# Computed sequence changes in a nanobody against bacterial arsenate reductase

## Sequences and starting site

The target was a bacterial arsenate reductase, an enzyme that reduces arsenate to arsenite; the chain used may be one domain of it.

Target sequence: MSEFQIYHNPRCSKSRATLALLQEHGVEPEVIPYLEQPLSAAALKRLLKKLAVPASALIRRGEPEFKAAGLHAASSEAELLAAMAAHPKLMERPVVARGERAVIGRPPENVLALLD

Starting nanobody sequence, 121 residues: QVQLVESGGGLVQAGGSLRLSCAASGFISSSAYFHWYRQAPGKEREWVAAISARSGSTHYADSVKGRFTISRDNAKNTVYLQMNSLKPEDTAVYYCNVFGFPTRYSSESYWGQGTQVTVSS

Folding the sequences together gives this model.
């Protein structure tokens, strides 16, 4: 089983570029199609710990679902987690995880930090 | 707080060389990666090269392999980009970036202000 996972959107250029970069370095990650297999709030919380960022850094503010869910700059951590669980399009992509660390592949080359 | 300052840019004829420097001030985690990116007018920022602070491993974009060399001087906390066989398409503002995990509970990304490289035909 690969020790790497990529939360992947094949329609997103950054997600495709990140996957390709991993493959160029001999890594074949487990591909998680998070739009079809949404993460629970608990799974998102665990992912945020690996990313070492607050939920505000993972959520996409520009999606219609953000405004429709009543979210704003002062929304709580719990509200952001619940929104991403209910609306997986709100989760920024890609996310690459290895063990207890993860990075958002924006820019894709941030994932090089996981290879060391 | 890390501050990055790029230098060494300028005007050069095609086929020429330049050496860029990125001087870092402040604490750099041993788990960090240094990157060079570039951005030409009207285009998206493009990754160029990277070097690991820990292992010294280097990585290059295909467009610069064999022409550019990234290196690091740990004593001066400075990263270099030696650019040889320059082409007009290398014309861009070059940015230094540091990305890493200074603690278990934090990540960091710092950017310099950039240095202009212009390659005339």
């Amino acid at each position: 089983m690969s020790e790497f996972q990529i939360y992947h959107n094949p329609r997103c250029s950054k997600s495709r570029a990140t996957l390709a970069l991993l493959q160029e370095h001999g890594v074949e990650p487990e591909v998680i199609p998070y739009l079809e297999q949404p993460l629970s709030a608990a799974a998102l919380k665990r992912l945020l710990k690996k990313l070492a960022v607050p939920a505000s850094a993972l959520i996409r503010r520009g999606e219609p679902e953000f405004k429709a869910a009543g979210l704003h700059a002062a929304s709580s951590e719990a509200e952001l987690l619940a929104a991403m669980a209910a609306h997986p399009k709100l989760m920024e992509r890609p996310v690459v995880a290895r063990g207890e660390r993860a990075v958002i592949g924006r820019p894709p080359e941030n994932v090089l930090a996981l290879l060391d | 707080q890390v501050q990055l300052v790029e230098s060494g840019g300028g005007l050069v004829q095609a086929g020429g060389s330049l050496r860029l420097s990125c001087a870092a001030s402040g604490f750099i985690s041993s788990s960090a990666y240094f990157h060079w990116y570039r951005q030409a007018p009207g285009k998206e920022r493009e990754w160029v090269a990277a070097i690991s602070a820990r292992s010294g491993s280097t990585h290059y974009a295909d467009s610069v392999k064999g022409r550019f060399t990234i290196s690091r001087d740990n004593a001066k906390n400075t990263v270099y980009l030696q650019m040889n066989s320059l082409k007009p398409e290398d014309t861009a503002v070059y940015y230094c970036n540091v990305f890493g995990f200074p603690t278990r509970y934090s990540s960091e990304s710092y950017w310099g202000q950039g240095t202009q490289v212009t390659v005339s035909s």

Residues of both chains were numbered sequentially as shown. All structures and all effects on binding came from a structure prediction model's scoring of the interface; nothing was measured, and whether any of these designs binds is unknown. Each round applied its replacements to the running best, the most favorably predicted design up to that point.

The target's site joined the helical stretch E109 to L114, the chain end at L115 and D116, the strand residues R101 and V103, and a second helix carrying L21, E24 and H25. It was therefore greasy in the middle, with acids and one arginine around it. In the starting design, binder Y33 (CDR1) packed on target L112, A113 and D116 and hydrogen-bonded to D116, as did S52 (CDR2). Binder H59 (CDR2) reached H25 and L112. From CDR3, F99 packed on V103, N110 and A113, and F101 on R101 and V103. Binder H35 and W47 lay against E109, and Y37 against P107.

## CDR3 against V103, N110 and A113

Round 1 concerned three CDR3 positions. Flag on F99→E/R104→T/Y105→V: a possible large affinity loss, by prediction. The starting design remained the running best. F99 had packed on target V103, N110 and A113, while R104 and Y105 only grazed R101 and A52. With all three replaced, the model settled on no reliable placement, so no new contacts could be read. Losing the large aromatic F99 probably contributed, but the three changes were not separated.

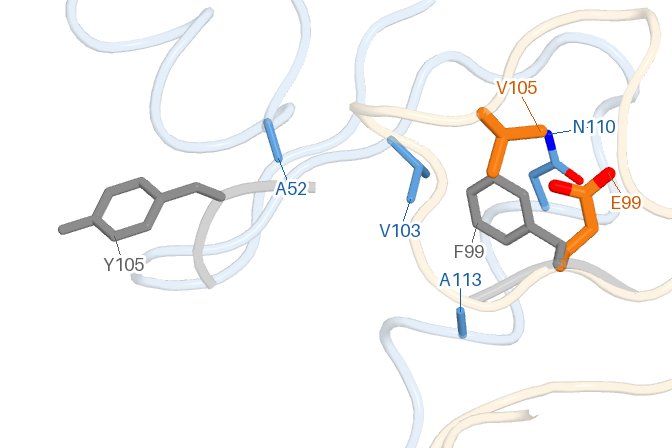
Close-up of F99→E and Y105→V, with the old side chains in gray, the new ones in orange and target residues A52, V103, N110 and A113 in blue. Here and below, any dashes link polar atoms that lie close in one sampled model; the text follows the consensus of the predictions, so the two can differ.

## CDR1 and CDR2 against the end of the target chain

Round 2 moved to CDR1 and CDR2. In comparison to the running best, the binder carrying Y33→V/S52→M/S57→Y was predicted to show a large gain in affinity for the target. It became the running best. V33 kept the packing on L112 and A113 but gave up Y33's contacts with D116. M52 exchanged a hydrogen bond to D116 for packing on L112. Y57, where a serine had made no steady contact, packed on L21, H25 and L112 and hydrogen-bonded to E24. The binder also shifted, and H35 gained a hydrogen bond to N110. The likely reason was more nonpolar and aromatic surface against a leucine-rich site, though credit could not be divided among the three.

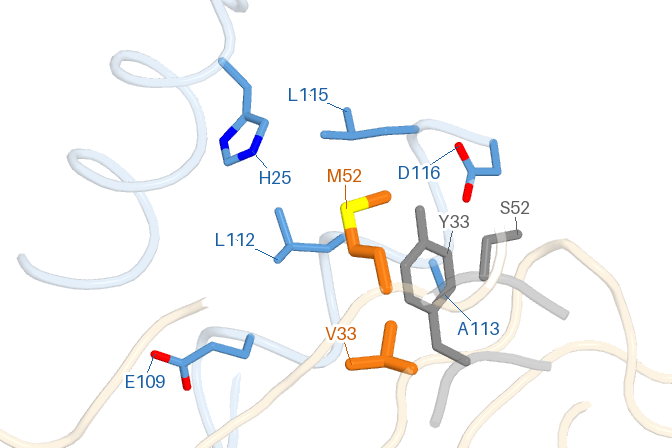
Close-up of Y33→V and S52→M, with target residues H25, E109, L112, A113, L115 and D116.

Round 3 paired a CDR1 and a CDR2 position. Model output for S31→D/Y57→R: impaired binding to the target, as predicted. The running best was kept. D31 formed a salt bridge with target R101, where S31 had only brushed A113 and D116. R57, however, merely grazed H25, losing Y57's packing on L21 and L112 and its hydrogen bond to E24. The new salt bridge apparently did not make up for the missing aromatic ring.

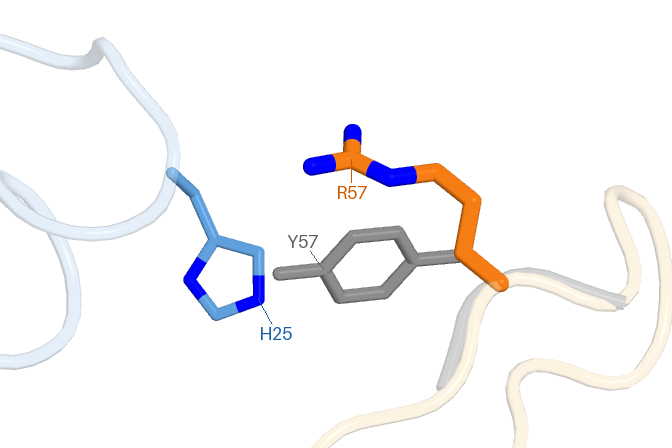
Close-up of Y57→R near target residue H25, with the old binder laid onto the new pose.

## Position 57 together with CDR1 and CDR3

Round 4 touched all three loops. Flag on V33→T/Y57→F/S106→K: a possible large affinity loss, by prediction. The running best stood. V33 had packed on L112 and A113, Y57 on L21, H25 and L112, and S106 had made only slight contact with A52. No dependable placement emerged for the replacements. T33 was more polar than valine and F57 lacked the hydroxyl of tyrosine; either could have hurt, and K106 could not be excluded.

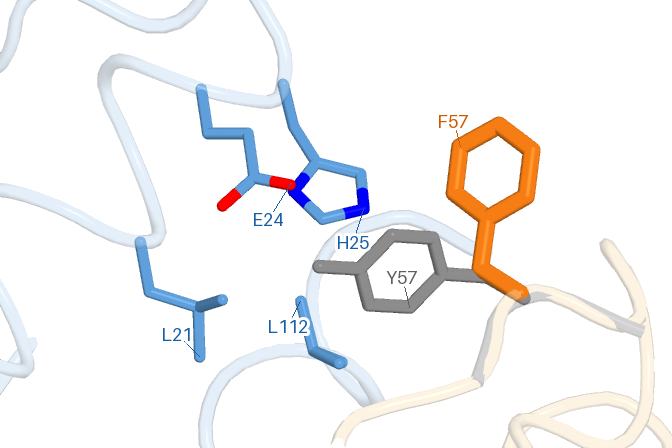
Close-up of Y57→F laid onto the earlier pose, with target residues L21, E24, H25 and L112.

Round 5 again spanned the three loops. In comparison to the running best, the binder carrying S31→Y/Y57→L/F99→T was predicted to show a large loss of affinity for the target. It was not carried forward. The model once more gave no trustworthy placement. Two aromatic side chains had been removed, Y57 from the L21, H25 and L112 patch and F99 from V103, N110 and A113. Their loss was a plausible cause, with Y31 an unresolved third factor.

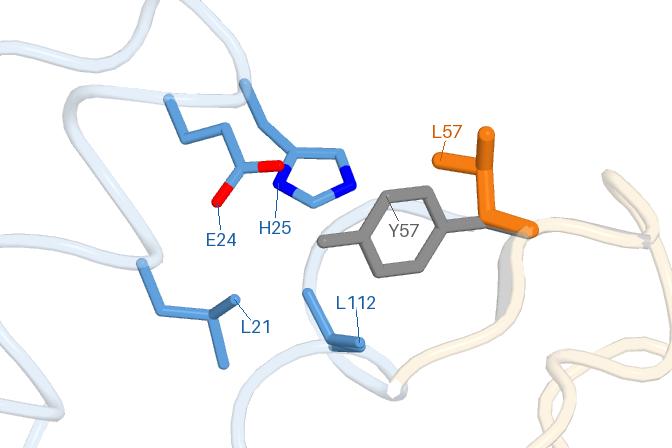
Close-up of Y57→L laid onto the earlier pose, with target residues L21, E24, H25 and L112.

Round 6 changed two CDR2 positions and one in CDR3. Model output for M52→S/A53→V/F99→L: impaired binding to the target, as predicted. The running best did not change. S52 still packed on L112, and V53 just reached D116. L99 kept only N110, without V103 or A113. S55 gained hydrogen bonds to D116, while Y57 lost its bond to E24. Smaller nonpolar side chains at 52 and 99 probably covered less of the site, but their shares were unknown.

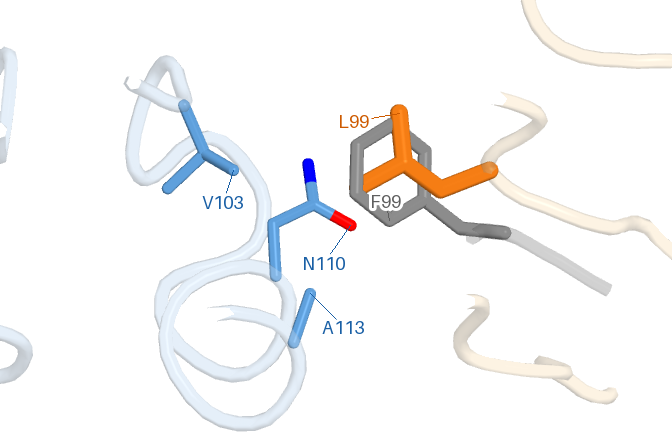
Close-up of F99→L, with target residues V103, N110 and A113.

Round 7 involved CDR1 and CDR3. Flag on S31→H/F101→W: a possible affinity loss, by prediction. The running best was retained. H31 hydrogen-bonded to the backbone of D116, and W101 packed on the same four target residues as F101 had: R101, V103, A113 and L114. S107 also gained a backbone hydrogen bond with A52. Nothing in these contacts explained the decline.

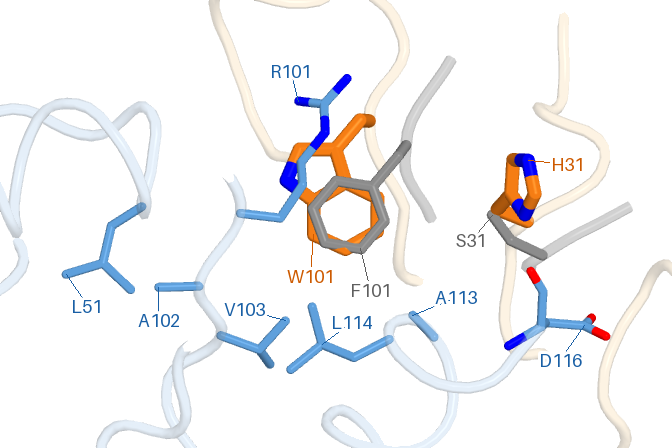
Close-up of S31→H and F101→W, with target residues L51, R101, A102, V103, A113, L114 and D116.

Round 8 joined one CDR2 position to two in CDR3. In comparison to the running best, the binder carrying Y57→M/F101→S/S106→I was predicted to show a large loss of affinity for the target. It was set aside. M57 held only H25, and S101 made no steady contact where F101 had covered R101, V103, A113 and L114. I106 formed a backbone hydrogen bond with A52, and H59 exchanged its bond to E109 for one to H25. Removing two aromatic rings probably cost more packing than these gains returned.

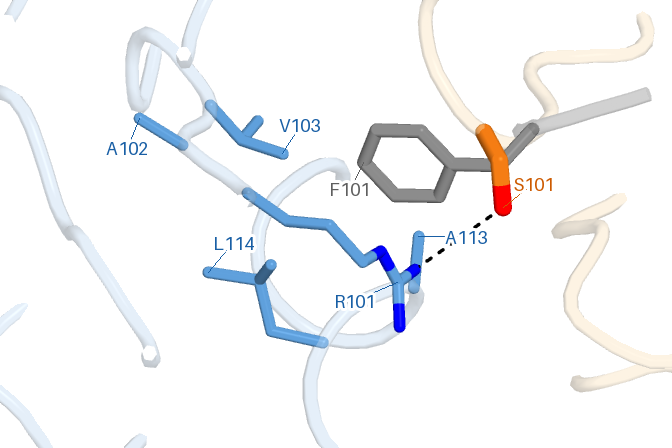
Close-up of F101→S, with target residues R101, A102, V103, A113 and L114.

## The CDR3 flank at 105 and the CDR2 tip

Round 9 altered one CDR3 residue. Model output for Y105→W: essentially unaltered binding to the target, as predicted. The running best was left as it was. Both Y105 and W105 only skimmed A52, and S31 gained packing on D116. Position 105 appeared to lie too far out at the edge for the larger ring to matter.

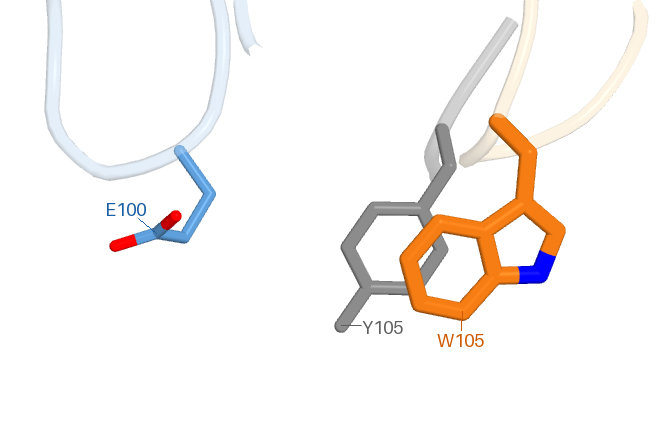
Close-up of Y105→W, with target residue E100.

Round 10 combined CDR1 and CDR2. Flag on H35→M/Y57→I: a possible affinity loss, by prediction. The running best was unchanged. M35 still packed on E109 but lost H35's hydrogen bond to N110, and I57 made no steady contact. M52 gained L115 and D116, while W47 lost P107 and both A50 and H59 lost contacts with E109. Losing a polar partner at 35 and the aromatic at 57 both fitted the result, and neither was isolated.

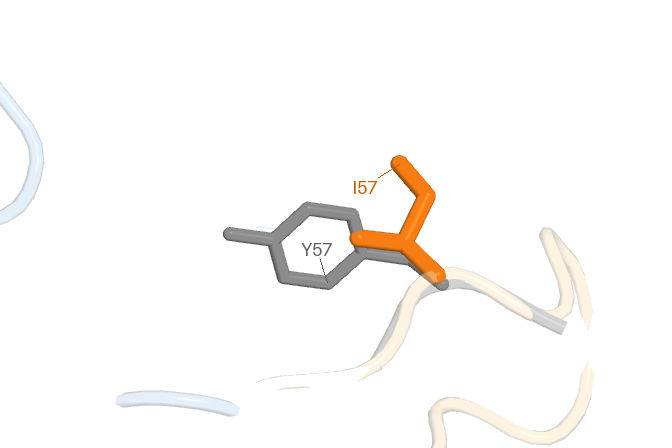
Close-up of Y57→I with the old binder laid onto the new pose; no target residue is close enough to be drawn.

Round 11 returned to the CDR3 flank. In comparison to the running best, the binder carrying Y105→F was predicted to show about no change in affinity for the target. It was not adopted. F105 grazed A52 much as Y105 had, so the hydroxyl probably had little role there.

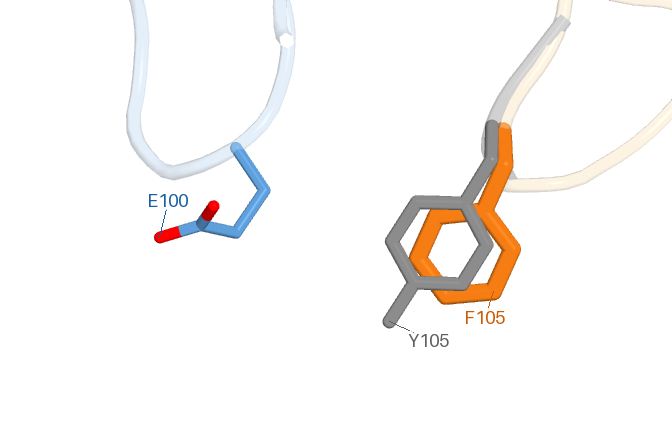
Close-up of Y105→F on its own, with target residue E100.

Round 12 used that replacement alongside one in CDR2. Model output for S55→K/Y105→F: improved binding to the target, as predicted. This pair entered the running best. K55 came lightly against L115 and D116, where S55 had made no steady contact, and F105 still only grazed A52. M52 gained L115 and H59 gained L21, while Y57 lost E24 and L112. Since Y105→F alone had been neutral, the gain more likely involved K55, whose positive charge suited acidic D116; K55 was never tried alone.

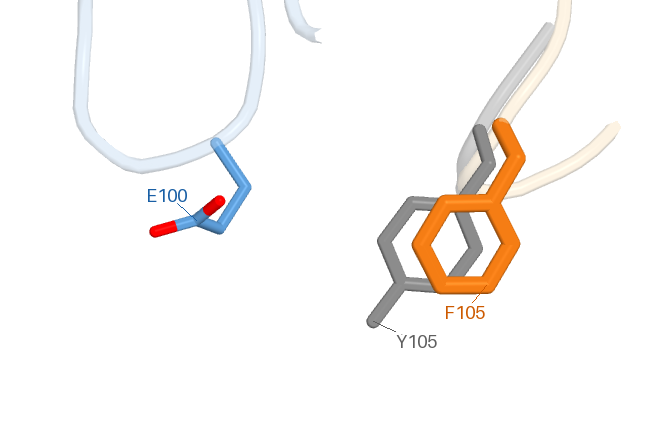
Close-up of Y105→F in the binder also carrying S55→K, with target residue E100.

## The aromatic side chains of CDR3 and their surroundings

Round 13 revisited position 99 alone. Flag on F99→D: a possible no-op for affinity, by prediction. The running best stayed in place. D99 gave up V103 and A113 but kept packing on N110 and hydrogen-bonded to it. S31 gained a hydrogen bond to D116, and Y57 gained packing on L112 and L115. The new polar contacts may have offset the lost nonpolar ones.

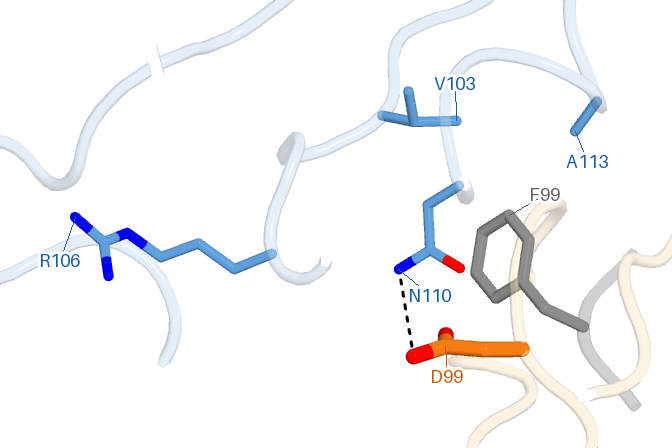
Close-up of F99→D, with target residues V103, R106, N110 and A113.

Round 14 concerned another CDR3 residue. In comparison to the running best, the binder carrying T103→W was predicted to show a gain in affinity for the target. It became the running best. T103 had hardly met R101; W103 packed on it. K55 also settled on D116, and Y57 on L112 and L115, while M52 lost L115. A broad aromatic ring against a positively charged arginine was the probable reason.

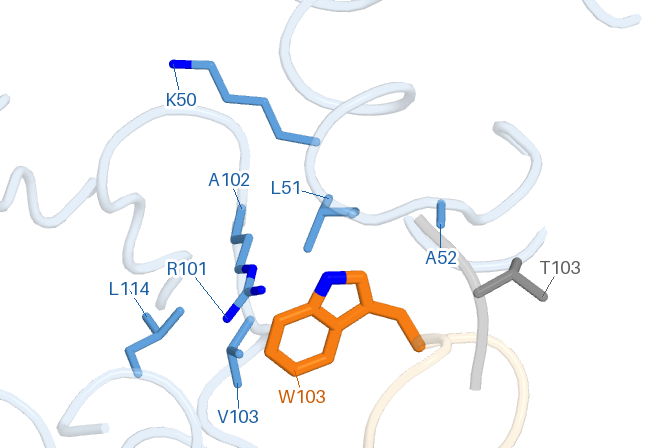
Close-up of T103→W with the old binder laid onto the new pose, and target residues K50, L51, A52, R101, A102, V103 and L114.

Round 15 paired CDR2 with the same CDR3 position. Model output for H59→K/W103→Y: strongly impaired binding to the target, as predicted. The running best held. K59 kept packing on E109 but lost H59's hydrogen bond to it and its packing on L21. Y103 only brushed R101. Y57 regained L21 and E24, but M52 and K55 lost D116. Charge alone would have favored lysine beside E109, so the lost contacts at 59 and 103 were the likelier cause, in unknown proportion.

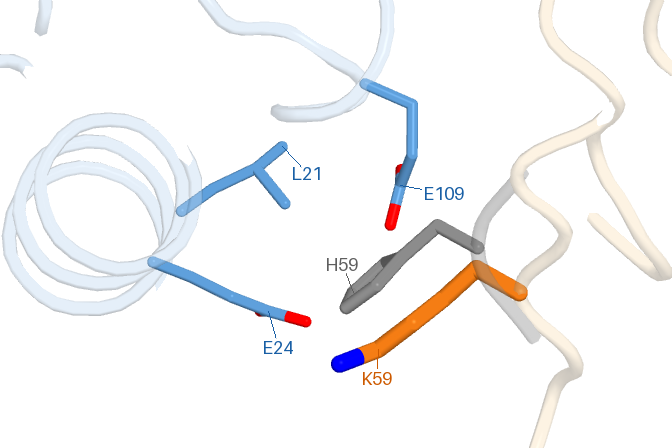
Close-up of H59→K, with target residues L21, E24 and E109.

Round 16 changed two CDR3 phenylalanines. Flag on F99→N/F101→G: a possible affinity loss, by prediction. The running best persisted. N99 packed only on N110, and G101 made no steady contact where F101 had packed on R101. V33 gained N110. The loss of both rings was a reasonable explanation, without showing which mattered more.

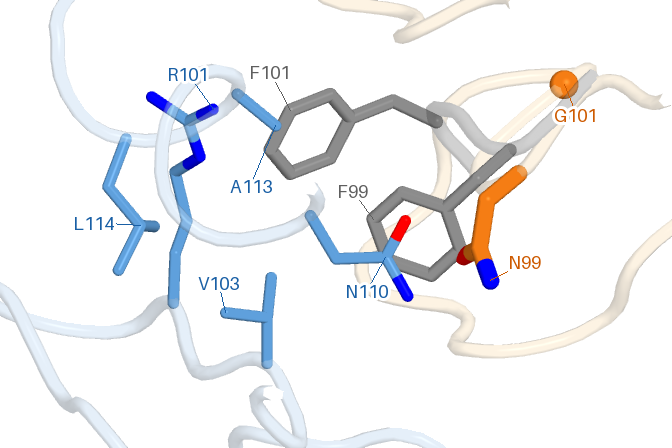
Close-up of F99→N and F101→G, with target residues R101, V103, N110, A113 and L114.

Round 17 took one position from each loop. In comparison to the running best, the binder carrying S31→L/R54→G/F99→Y was predicted to show a large loss of affinity for the target. It was rejected. L31 packed on D116, and Y99 kept V103 and N110 but not A113. G54 lost both the packing and the salt bridge that R54 had made with D116. The missing positive charge was a likely contributor, though not an isolated one.

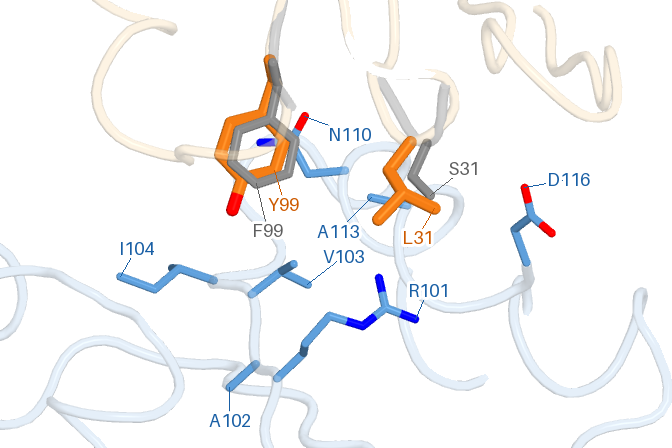
Close-up of S31→L and F99→Y, with target residues R101, A102, V103, I104, N110, A113 and D116.

Round 18 tested position 99 by itself. Model output for F99→V: impaired binding to the target, as predicted. The running best was not replaced. V99 only touched N110 lightly, without F99's packing on V103 and A113. Valine was probably too small and, unlike aspartate, offered no hydrogen bond in exchange.

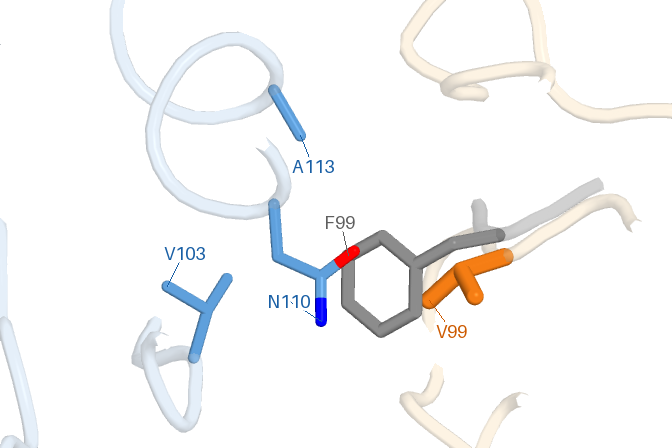
Close-up of F99→V, with target residues V103, N110 and A113.

## The best design and what the target favored

The overall best was the binder from round 14, carrying Y33→V/S52→M/S55→K/S57→Y/T103→W/Y105→F. Its predicted affinity was far better than that of the start, and its modelled interface was confident.

Final nanobody sequence: QVQLVESGGGLVQAGGSLRLSCAASGFISSSAVFHWYRQAPGKEREWVAAIMARKGYTHYADSVKGRFTISRDNAKNTVYLQMNSLKPEDTAVYYCNVFGFPWRFSSESYWGQGTQVTVSS

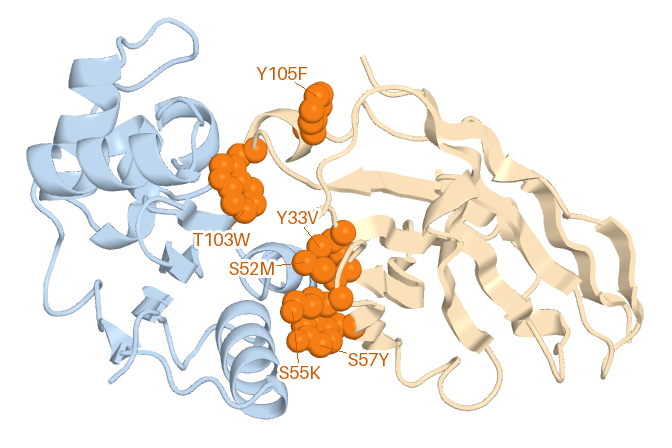
The whole final complex, with the target in pale blue, the binder in pale orange and the side chains that differ from the start as orange spheres.

For the greasy centre, the predictions favored compact, nonpolar V33 and longer M52 against L112, with Y57 beside them on H25, L112 and L115. Arginine, phenylalanine, leucine, methionine and isoleucine at 57 all appeared in weaker designs, but always with other changes, so the preference for tyrosine was consistent rather than proven.

At the acidic chain end, they favored positive charge: R54 in a salt bridge with D116, and K55 close by. H59 and H35 were best left as histidines, hydrogen-bonded to E109 and N110, although their replacements were never tested alone.

In CDR3, the clearest lesson was W103 on R101, a gain from a single replacement. F101 also packed on R101, and tryptophan, serine and glycine there all accompanied losses. At 99, phenylalanine was favored over valine, while aspartate was predicted to do about as well through N110. Position 105 tolerated tyrosine, phenylalanine or tryptophan, so it offered little to gain. The changes to avoid were those that emptied the contacts at 57, 99 or 101, or that bought one new polar contact at the expense of aromatic packing.